The target was a bacterial arsenite methyltransferase.

Target sequence: MRKEKRPYVCPTELAGSLDNILRKAVHNPRKILEPYIRKNMTVLDLGCGPGYFTTELARLVGAEGRIIGVDLQQGMLEKTIRKIRGTYLEQRVKIHKCQEDKIGVPEKVDFVLLFWMIHEVPDQQRLFRELKSILNPDGRIWIIEPKIHVRKRSFNNMITLCELSGFEIIDRPKVCLSRTVLLSIRNK

Starting binder sequence: DFNFDDLDDEEDIDDLARILRHMRAAGFPKNREAAIPSMLYALGGAPDLSPSELEAADRLFDRIERRQ

Predicted starting complex, target first:
């Protein structure tokens, strides 16, 4: 059983709205997403957590677009729901709880965002196979991983696995302190 | 496992310097030793840094400070 002590965490340094200010200084959702998200897309926010990117995705896709917010943890999905409920964005967002080894989304999507989550996935090969099965032919996947948690070699190994799964690299957009790769389904 | 060796290009140091400036404007960190751990926590980490990682963090902080 793991001890309940944390080696370093100072809640008073990061409490409340201060955490939001710092996170937006590091990862501004509009700046990151706006070049890649088009109106009317169906977007899968895989590992959406408390919905940090979900709301901006919903703004960008417009009234005819759809966001599927997916997370393993029901508590995170409830935070996302509270953020969306009662807003003009509510009708654009569907919430879906995944299983550890299965996304379980039954509809095709145009874009998949995997922001700082794929290093937590035990079977990446299974994940990529499932993603390929639900991605529209012209769809894209954007994988973003933290440099401070994910070594260059591990990220490159993941890219190799993506390529073996039938994806190809389109671009490596810049995101603060992150390794990223933008992928599409290989046409050949 | 934190990998400070990969945070050595100029863009990474510029990003970290910008983060430190925002933290200082908010009154953080309270001391030098808390700087890198606070940044990691804000980036979604919960660091339990080894002695060698703390030494690497200290060297990284010096590089960040030179960019201020």
């Amino acid at each position: 059983m793991r001890k309940e002590k944390r080696p370093y965490v100072c809640p008073t340094e990061l409490a409340g709205s201060l955490d939001n200010i710092l996170r937006k200084a590091v990862h501004n959702p509009r700046k990151i997403l706006e070049p890649y998200i088009r109106k009317n897309m169906t977007v899968l926010d895989l590992g959406c957590g408390p919905g940090y990117f979900t709301t901006e995705l919903a703004r960008l896709v417009g009234a005819e677009g759809r966001i599927i917010g997916v997370d393993l943890q029901q508590g995170m999905l409830e935070k996302t729901i509270r953020k969306i409920r009662g807003t003009y964005l509510e009708q654009r967002v569907k919430i879906h709880k995944c299983q550890e080894d299965k996304i379980g989304v039954p509809e095709k999507v145009d874009f998949v965002l995997l922001f700082w989550m794929i290093h937590e996935v035990p079977d990446q090969q299974r994940l990529f196979r499932e993603l390929k099965s639900i991605l529209n032919p012209d769809g894209r996947i954007w994988i973003i991983e933290p440099k401070i948690h994910v070594r260059k070699r591990s990220f490159n190994n993941m890219i190799t696995l993506c390529e073996l799964s039938g994806f190809e690299i389109i671009d490596r957009p810049k995101v603060c302190l992150s390794r990223t790769v933008l992928l599409s389904i290989r046409n050949k | 496992d934190f990998n400070f060796d990969d945070l050595d290009d100029e863009e990474d140091i510029d990003d970290l310097a910008r983060i430190l400036r925002h933290m200082r404007a908010a009154g953080f960190p309270k001391n030098r030793e808390a700087a890198i751990p606070s940044m990691l926590y804000a980036l979604g980490g919960a660091p339990d840094l080894s002695p060698s990682e703390l030494e690497a963090a200290d060297r990284l902080f010096d590089r960040i400070e030179r960019r201020q």

Nothing here was measured; every structure and every effect on binding was a computed prediction.

## Mutant 1

The Phe2Gly + Phe28Arg + Leu40Tyr + Tyr41Ile mutant was predicted to keep roughly the affinity of the starting design. Gly2 gave up the phenyl ring's packing against target Ile148 and His149, but in a shifted pose Tyr40 reached both and hydrogen-bonded to the histidine. Arg28 stayed against target Leu18 and added a salt bridge to Asp19, while Ile41 only grazed target Tyr8. Gains and losses may have cancelled, and the starting design remained the running best.

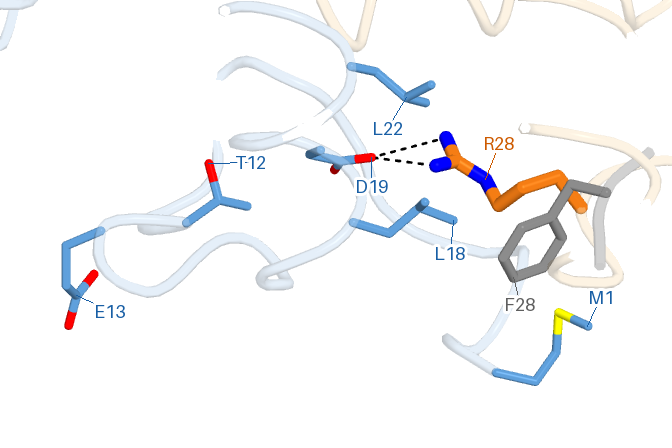
Phe28Arg near target Leu18, Asp19 and Leu22, with the old side chain gray, the new one orange and target residues blue. Dashes in these pictures mark polar contacts in a single prediction; the text follows the consensus of the predictions, so the two can differ.

## Mutant 2

Asp15Glu + Arg18Ala appeared to impair predicted binding. In the binder's first helix, Asp15 had formed a salt bridge with target Lys174 and rested against Cys176 and Leu177; the longer glutamate kept only the Cys176 contact. Ala18 could not replace the arginine's hydrogen bond to the backbone of target Ala25, and the pose moved. Either lost polar contact could have been responsible.

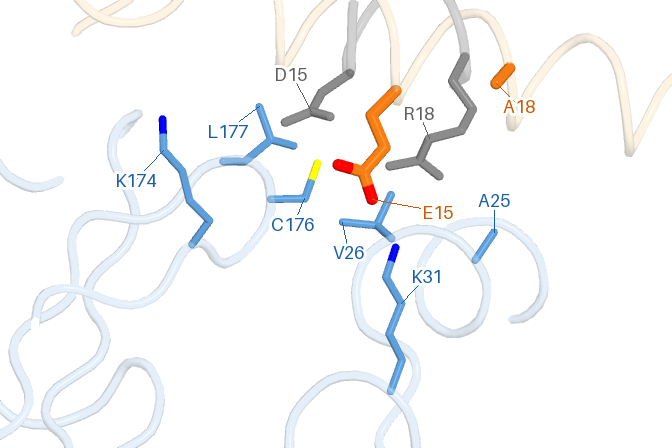
Asp15Glu + Arg18Ala with target Ala25, Lys174, Cys176 and Leu177.

## Mutant 3

In the calculations, Glu11Ile + Leu43Gln severely compromised binding. Glu11 had lain against target Lys174, and Leu43, in the binder's second helix, against target Val26 and Trp116. The mutant could not be placed reliably, so there were no new contacts to inspect. An amide may have suited that nonpolar patch poorly, though removing an acid beside a lysine could also have hurt.

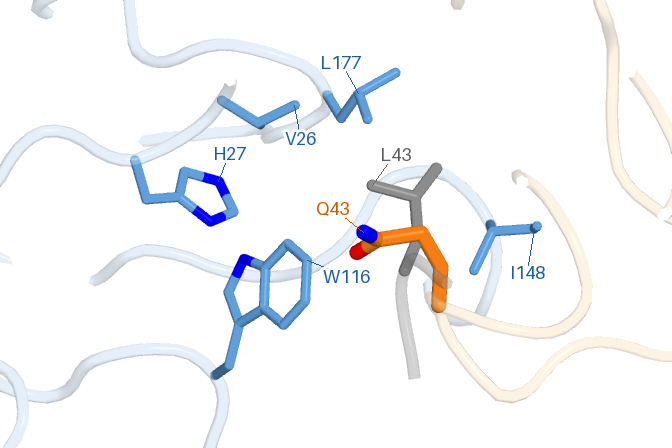
Leu43Gln with target Val26, Trp116, Ile148 and Leu177.

## Mutant 4

The His22Val + Ser38Ala + Gly45Ile + Ala46Ser mutant was predicted to gain affinity. Gly45, in a binder loop, had only brushed target His149, whereas isoleucine packed against both His149 and Trp116. Val22 preserved the histidine's contact with target Ala25, and neither Ala38 nor Ser46 engaged the target consistently. Covering aromatic surface with Ile45 was a plausible source of the gain, but it was never tested alone. All four mutations went into the new running best.

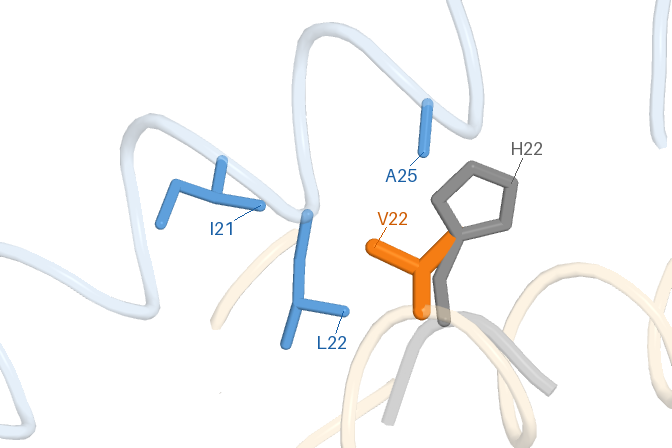
His22Val beside target Ile21, Leu22 and Ala25.

## Mutant 5

Asp6Gln + Leu16Asn + Glu33Asp + Ile45Val appeared to weaken modelled binding greatly, and no trustworthy complex emerged. Gln6 lacked the charge that had paired with target Arg179, Asn16 put a polar group where leucine had met target Leu177, and Val45 shortened the side chain covering target Trp116 and His149. Glu33 had scarcely reached target Pro7, so I suspected the other three, without being able to separate them.

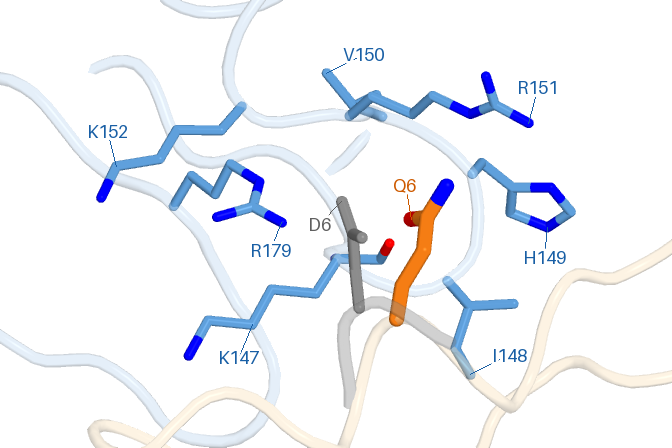
Asp6Gln with target Arg151, Lys152 and Arg179.

## Mutant 6

By prediction, Asn3Gln + Ala26Gly badly compromised binding. Asn3, in the binder's N-terminal loop, had shared a main-chain hydrogen bond with target Ile148 and also hydrogen-bonded to Arg151. Glutamine merely leaned on that arginine, and the binder's Phe2 and Phe4 lost their contacts with target His149 and Ile148, respectively. Gly26 gave up only a glancing contact with target Leu18. The longer amide probably disturbed the loop's fit, although glycine might also have loosened the first helix.

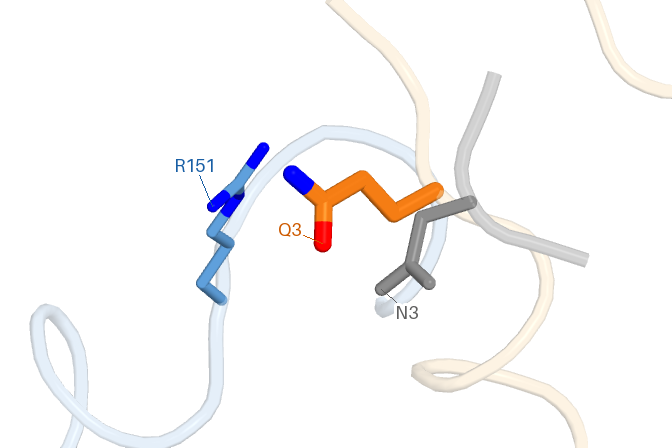
Asn3Gln beside target Arg151, with the old binder superposed on the new pose.

## Mutant 7

The Leu16Glu + Pro47Val mutant was expected to lose a great deal of affinity, and its position on the target was uncertain. Leu16 had sat against target Leu177, while Pro47 had only skimmed target Tyr8. Pressing a carboxylate against a leucine costs hydration and offers no partner in return, which made position 16 the likelier cause.

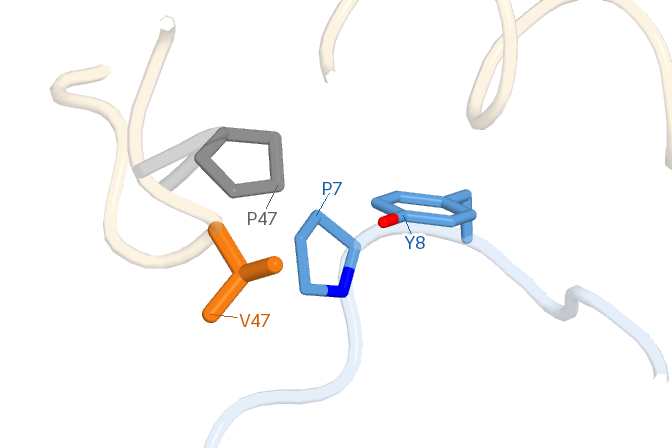
Pro47Val near target Pro7 and Tyr8, with the mutant superposed on the earlier design's pose.

## Mutant 8

Leu7Gln + Ile19Arg + Leu40Lys + Asp48Glu appeared to impair computed binding. Gln7 lost the leucine's packing against target Lys147. Ile19 had contacted target Val26; arginine instead hydrogen-bonded to the backbone of target Ala25 and brought its charge close to Lys31, a possible repulsion. The binder's Lys40 and Glu48 found no lasting partners. The pose also shifted, breaking the hydrogen bonds from Asn3 to target Ile148 and Arg151.

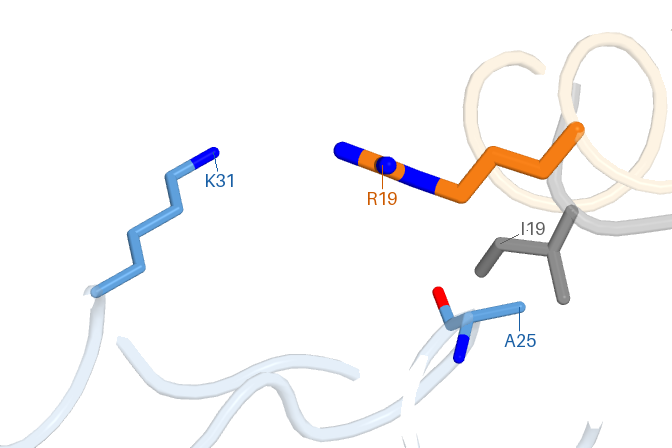
Ile19Arg near target Ala25 and Lys31, with the old binder overlaid on the new pose.

## Mutant 9

In the model, Phe2Leu + Pro47Gly boosted binding. Leu2 held on to target Ile148 but not His149, and Gly47 lost the proline's faint contact with target Tyr8, so the local changes did not explain the gain. Elsewhere, Glu11 formed a salt bridge with target Lys174, and Ala26 and Tyr41 settled against target Ile21 and Leu22, respectively, while Leu43 left target Val26 and Trp116. A more flexible loop may have allowed this repacking. Both mutations were carried into the running best.

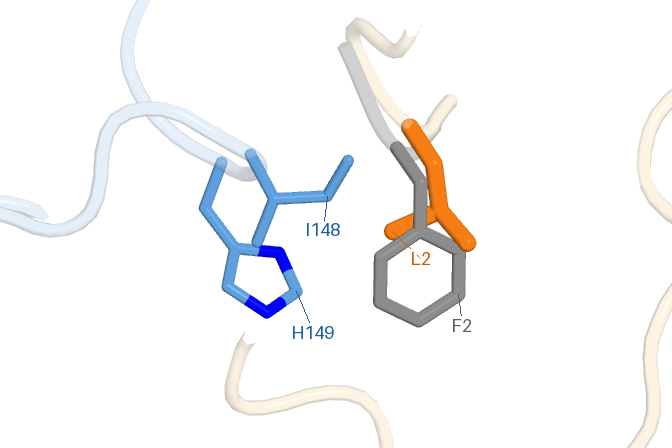
Phe2Leu beside target Ile148 and His149.

## Mutant 10

The Asn3Met + Gly47Leu mutant was predicted to bind far more weakly. Met3 retained the main-chain hydrogen bond with target Ile148 and lay against His149 and Arg151, but lost the asparagine's additional hydrogen bonding to the target's Ile148 backbone and Arg151. Leu47, like the glycine, had no stable target contact, and the binder shifted. Together with the glutamine result, this suggested that position 3 needed both the length and the polarity of asparagine.

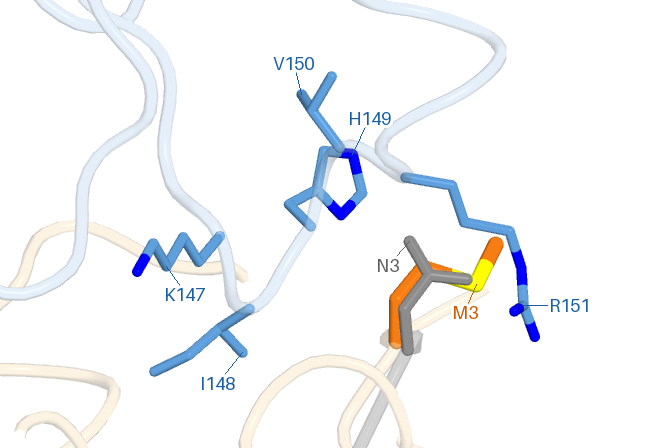
Asn3Met with target Ile148, His149 and Arg151.

## Mutant 11

Leu2Phe + Leu40Ile + Leu43Asp + Leu54Asp appeared to impair predicted binding severely. Leu43 had been packed against target Ile148 and Leu177; in the altered pose, aspartate paired with target Arg23 instead. Position 40, previously marginal, now met target Val26 and Leu177. Phe2 traded target Ile148 for His149, Asp54 lost a light touch on target Arg6, and Gly44 no longer hydrogen-bonded to target His149. The new contacts apparently did not repay the losses around the target's Ile148 loop.

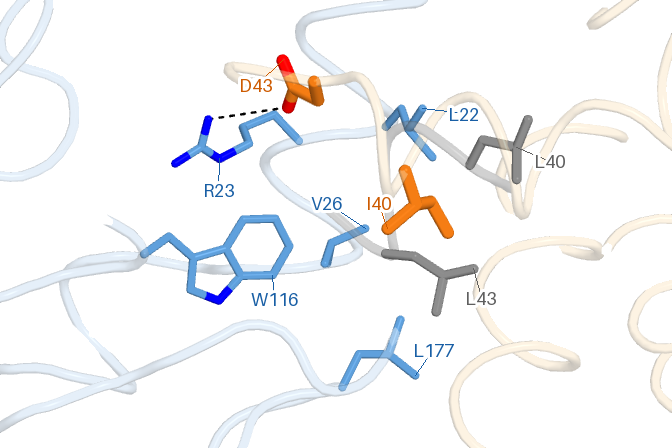
Leu43Asp + Leu40Ile with target Arg23, Val26 and Leu177, the old binder superposed on the new pose.

## Mutant 12

Computationally, Leu2His + Arg18Leu + Ala38Ser + Ile45Leu compromised binding. His2 only grazed target Ile148, where leucine had packed, and Leu18 could not hydrogen-bond to the backbone of target Ala25 as arginine had. The salt bridge from Asp9 to target Lys147 also disappeared. Ser38 gained a hydrogen bond to target Tyr8, and Leu45 reached target Trp116 as well as Ile148, but these additions seemed insufficient.

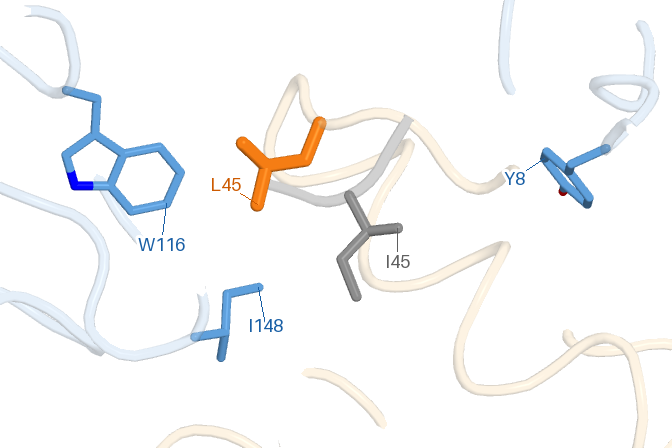
Ile45Leu with target Tyr8, Trp116 and Ile148.

## Mutant 13

The Glu11Phe + Asp15Tyr mutant was predicted to suffer a large loss of affinity. Both acids had formed salt bridges with target Lys174. The rings did find surface, Phe11 along target Lys174 to Cys176 and Tyr15 against target His27, Cys176 and Leu177, but the binder moved and Arg18 lost its bond to target Ala25. I inferred that charge pairing was worth more here than aromatic bulk.

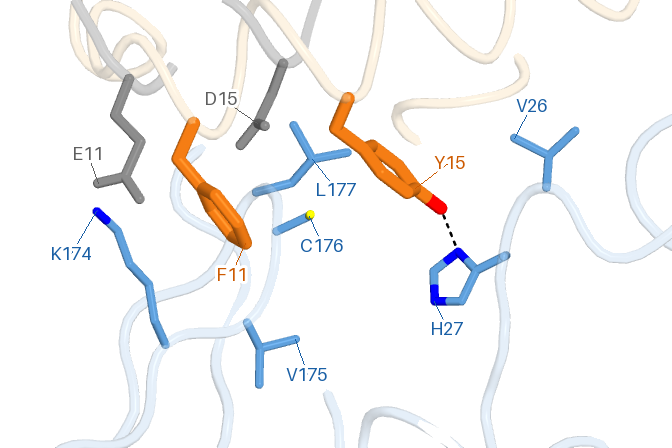
Glu11Phe + Asp15Tyr with target His27 and Lys174 through Leu177.

## Mutant 14

Phe28Leu + Pro37Asn appeared to improve modelled binding. Phe28 had packed against target Leu14 and Leu18, and Pro37 against target Tyr8, yet their replacements made only fleeting contacts around target Glu13 and Leu14. The binder's Met23 did gain packing against target Leu18, perhaps because the smaller Leu28 left room, but the contacts offered no clear explanation. Both mutations joined the running best.

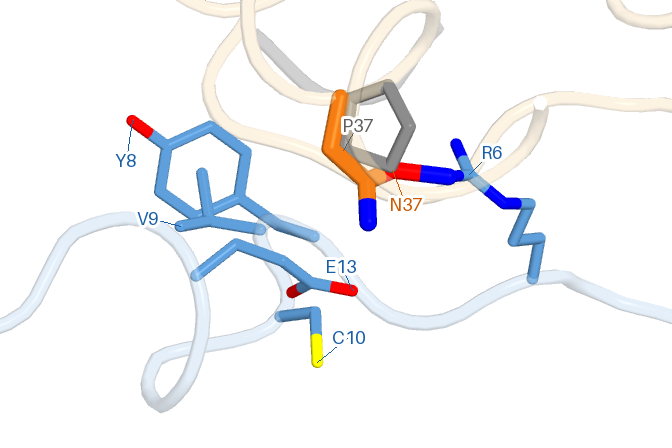
Pro37Asn near target Tyr8, Cys10 and Glu13.

## Mutant 15

According to the predictions, Leu16Asn + Arg18Tyr sharply compromised binding, leaving no dependable pose. The mutations removed the leucine that met target Leu177 and the arginine that bonded to the backbone of target Ala25. Earlier mutants lacking either had also fared worse, so both may have contributed.

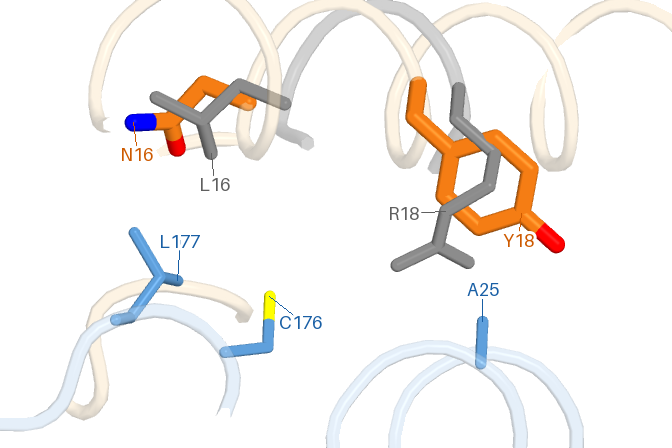
Leu16Asn + Arg18Tyr with target Ala25, Cys176 and Leu177.

## Mutant 16

The Asp12Met + Leu16Tyr + Glu33Asn + Ile45Tyr mutant was expected to have much lower affinity, and no bound arrangement was convincing. Met12 could not maintain the aspartate's salt bridge with target Lys147. Tyrosines may have been too bulky where Leu16 and Ile45 had met target Leu177 and Ile148, respectively. Glu33 had held no consistent target contact. The individual effects could not be untangled.

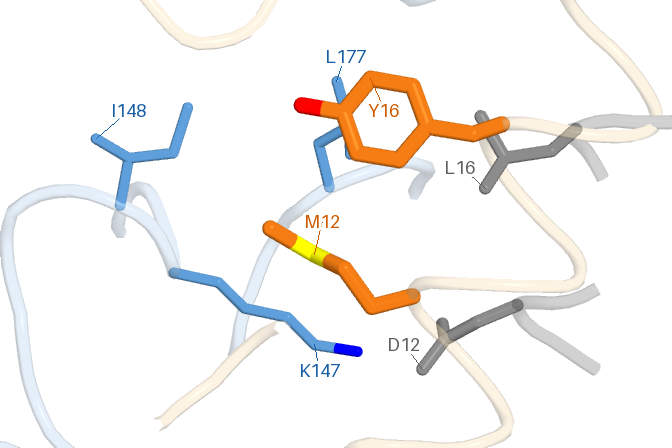
Asp12Met + Leu16Tyr with target Lys147, Ile148 and Leu177.

## The final design

Mutant 14 was the best overall, with a confidently modelled interface and far better predicted binding than the start. It carried Phe2Leu + His22Val + Phe28Leu + Pro37Asn + Ser38Ala + Gly45Ile + Ala46Ser + Pro47Gly.

Final binder sequence: DLNFDDLDDEEDIDDLARILRVMRAAGLPKNREAAINAMLYALGISGDLSPSELEAADRLFDRIERRQ

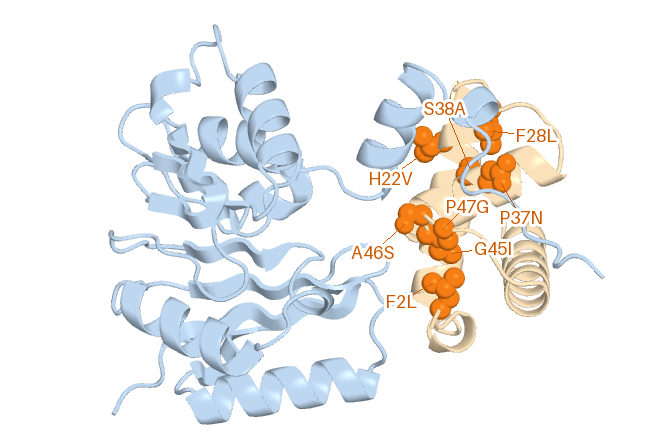
The whole final complex, with the target pale blue, the binder pale orange and side chains that differ from the start as orange spheres.

## What this target wanted

Because mutations always came in groups, the preferences at single positions remained inferences. The predictions favored asparagine at binder position 3, hydrogen-bonded to target Ile148 and Arg151, and acids facing the target's basic residues: Asp6 to target Arg179, Asp12 to target Lys147, and Glu11 and Asp15 to target Lys174. They also favored keeping Arg18 as a donor to the backbone of target Ala25.

The nonpolar interface was carried largely by medium-sized side chains. Binder Leu16 and Leu43 met target Leu177, Leu2 and Ile45 covered target Ile148, and Ile19, Val22, Met23 and Ala26 lined the target's helical surface from Leu18 to Val26. The predicted gains came from mutants that left the polar anchors alone while including an isoleucine at binder position 45 or leucine in place of phenylalanine at 2 or 28.

The predictions argued most consistently against replacing binder Leu16 with a polar, charged or aromatic residue. They also disfavored polar side chains at binder position 43, longer ones at 3, a positive charge at 19 near target Lys31, and trading the salt-bridging acids for hydrophobic bulk.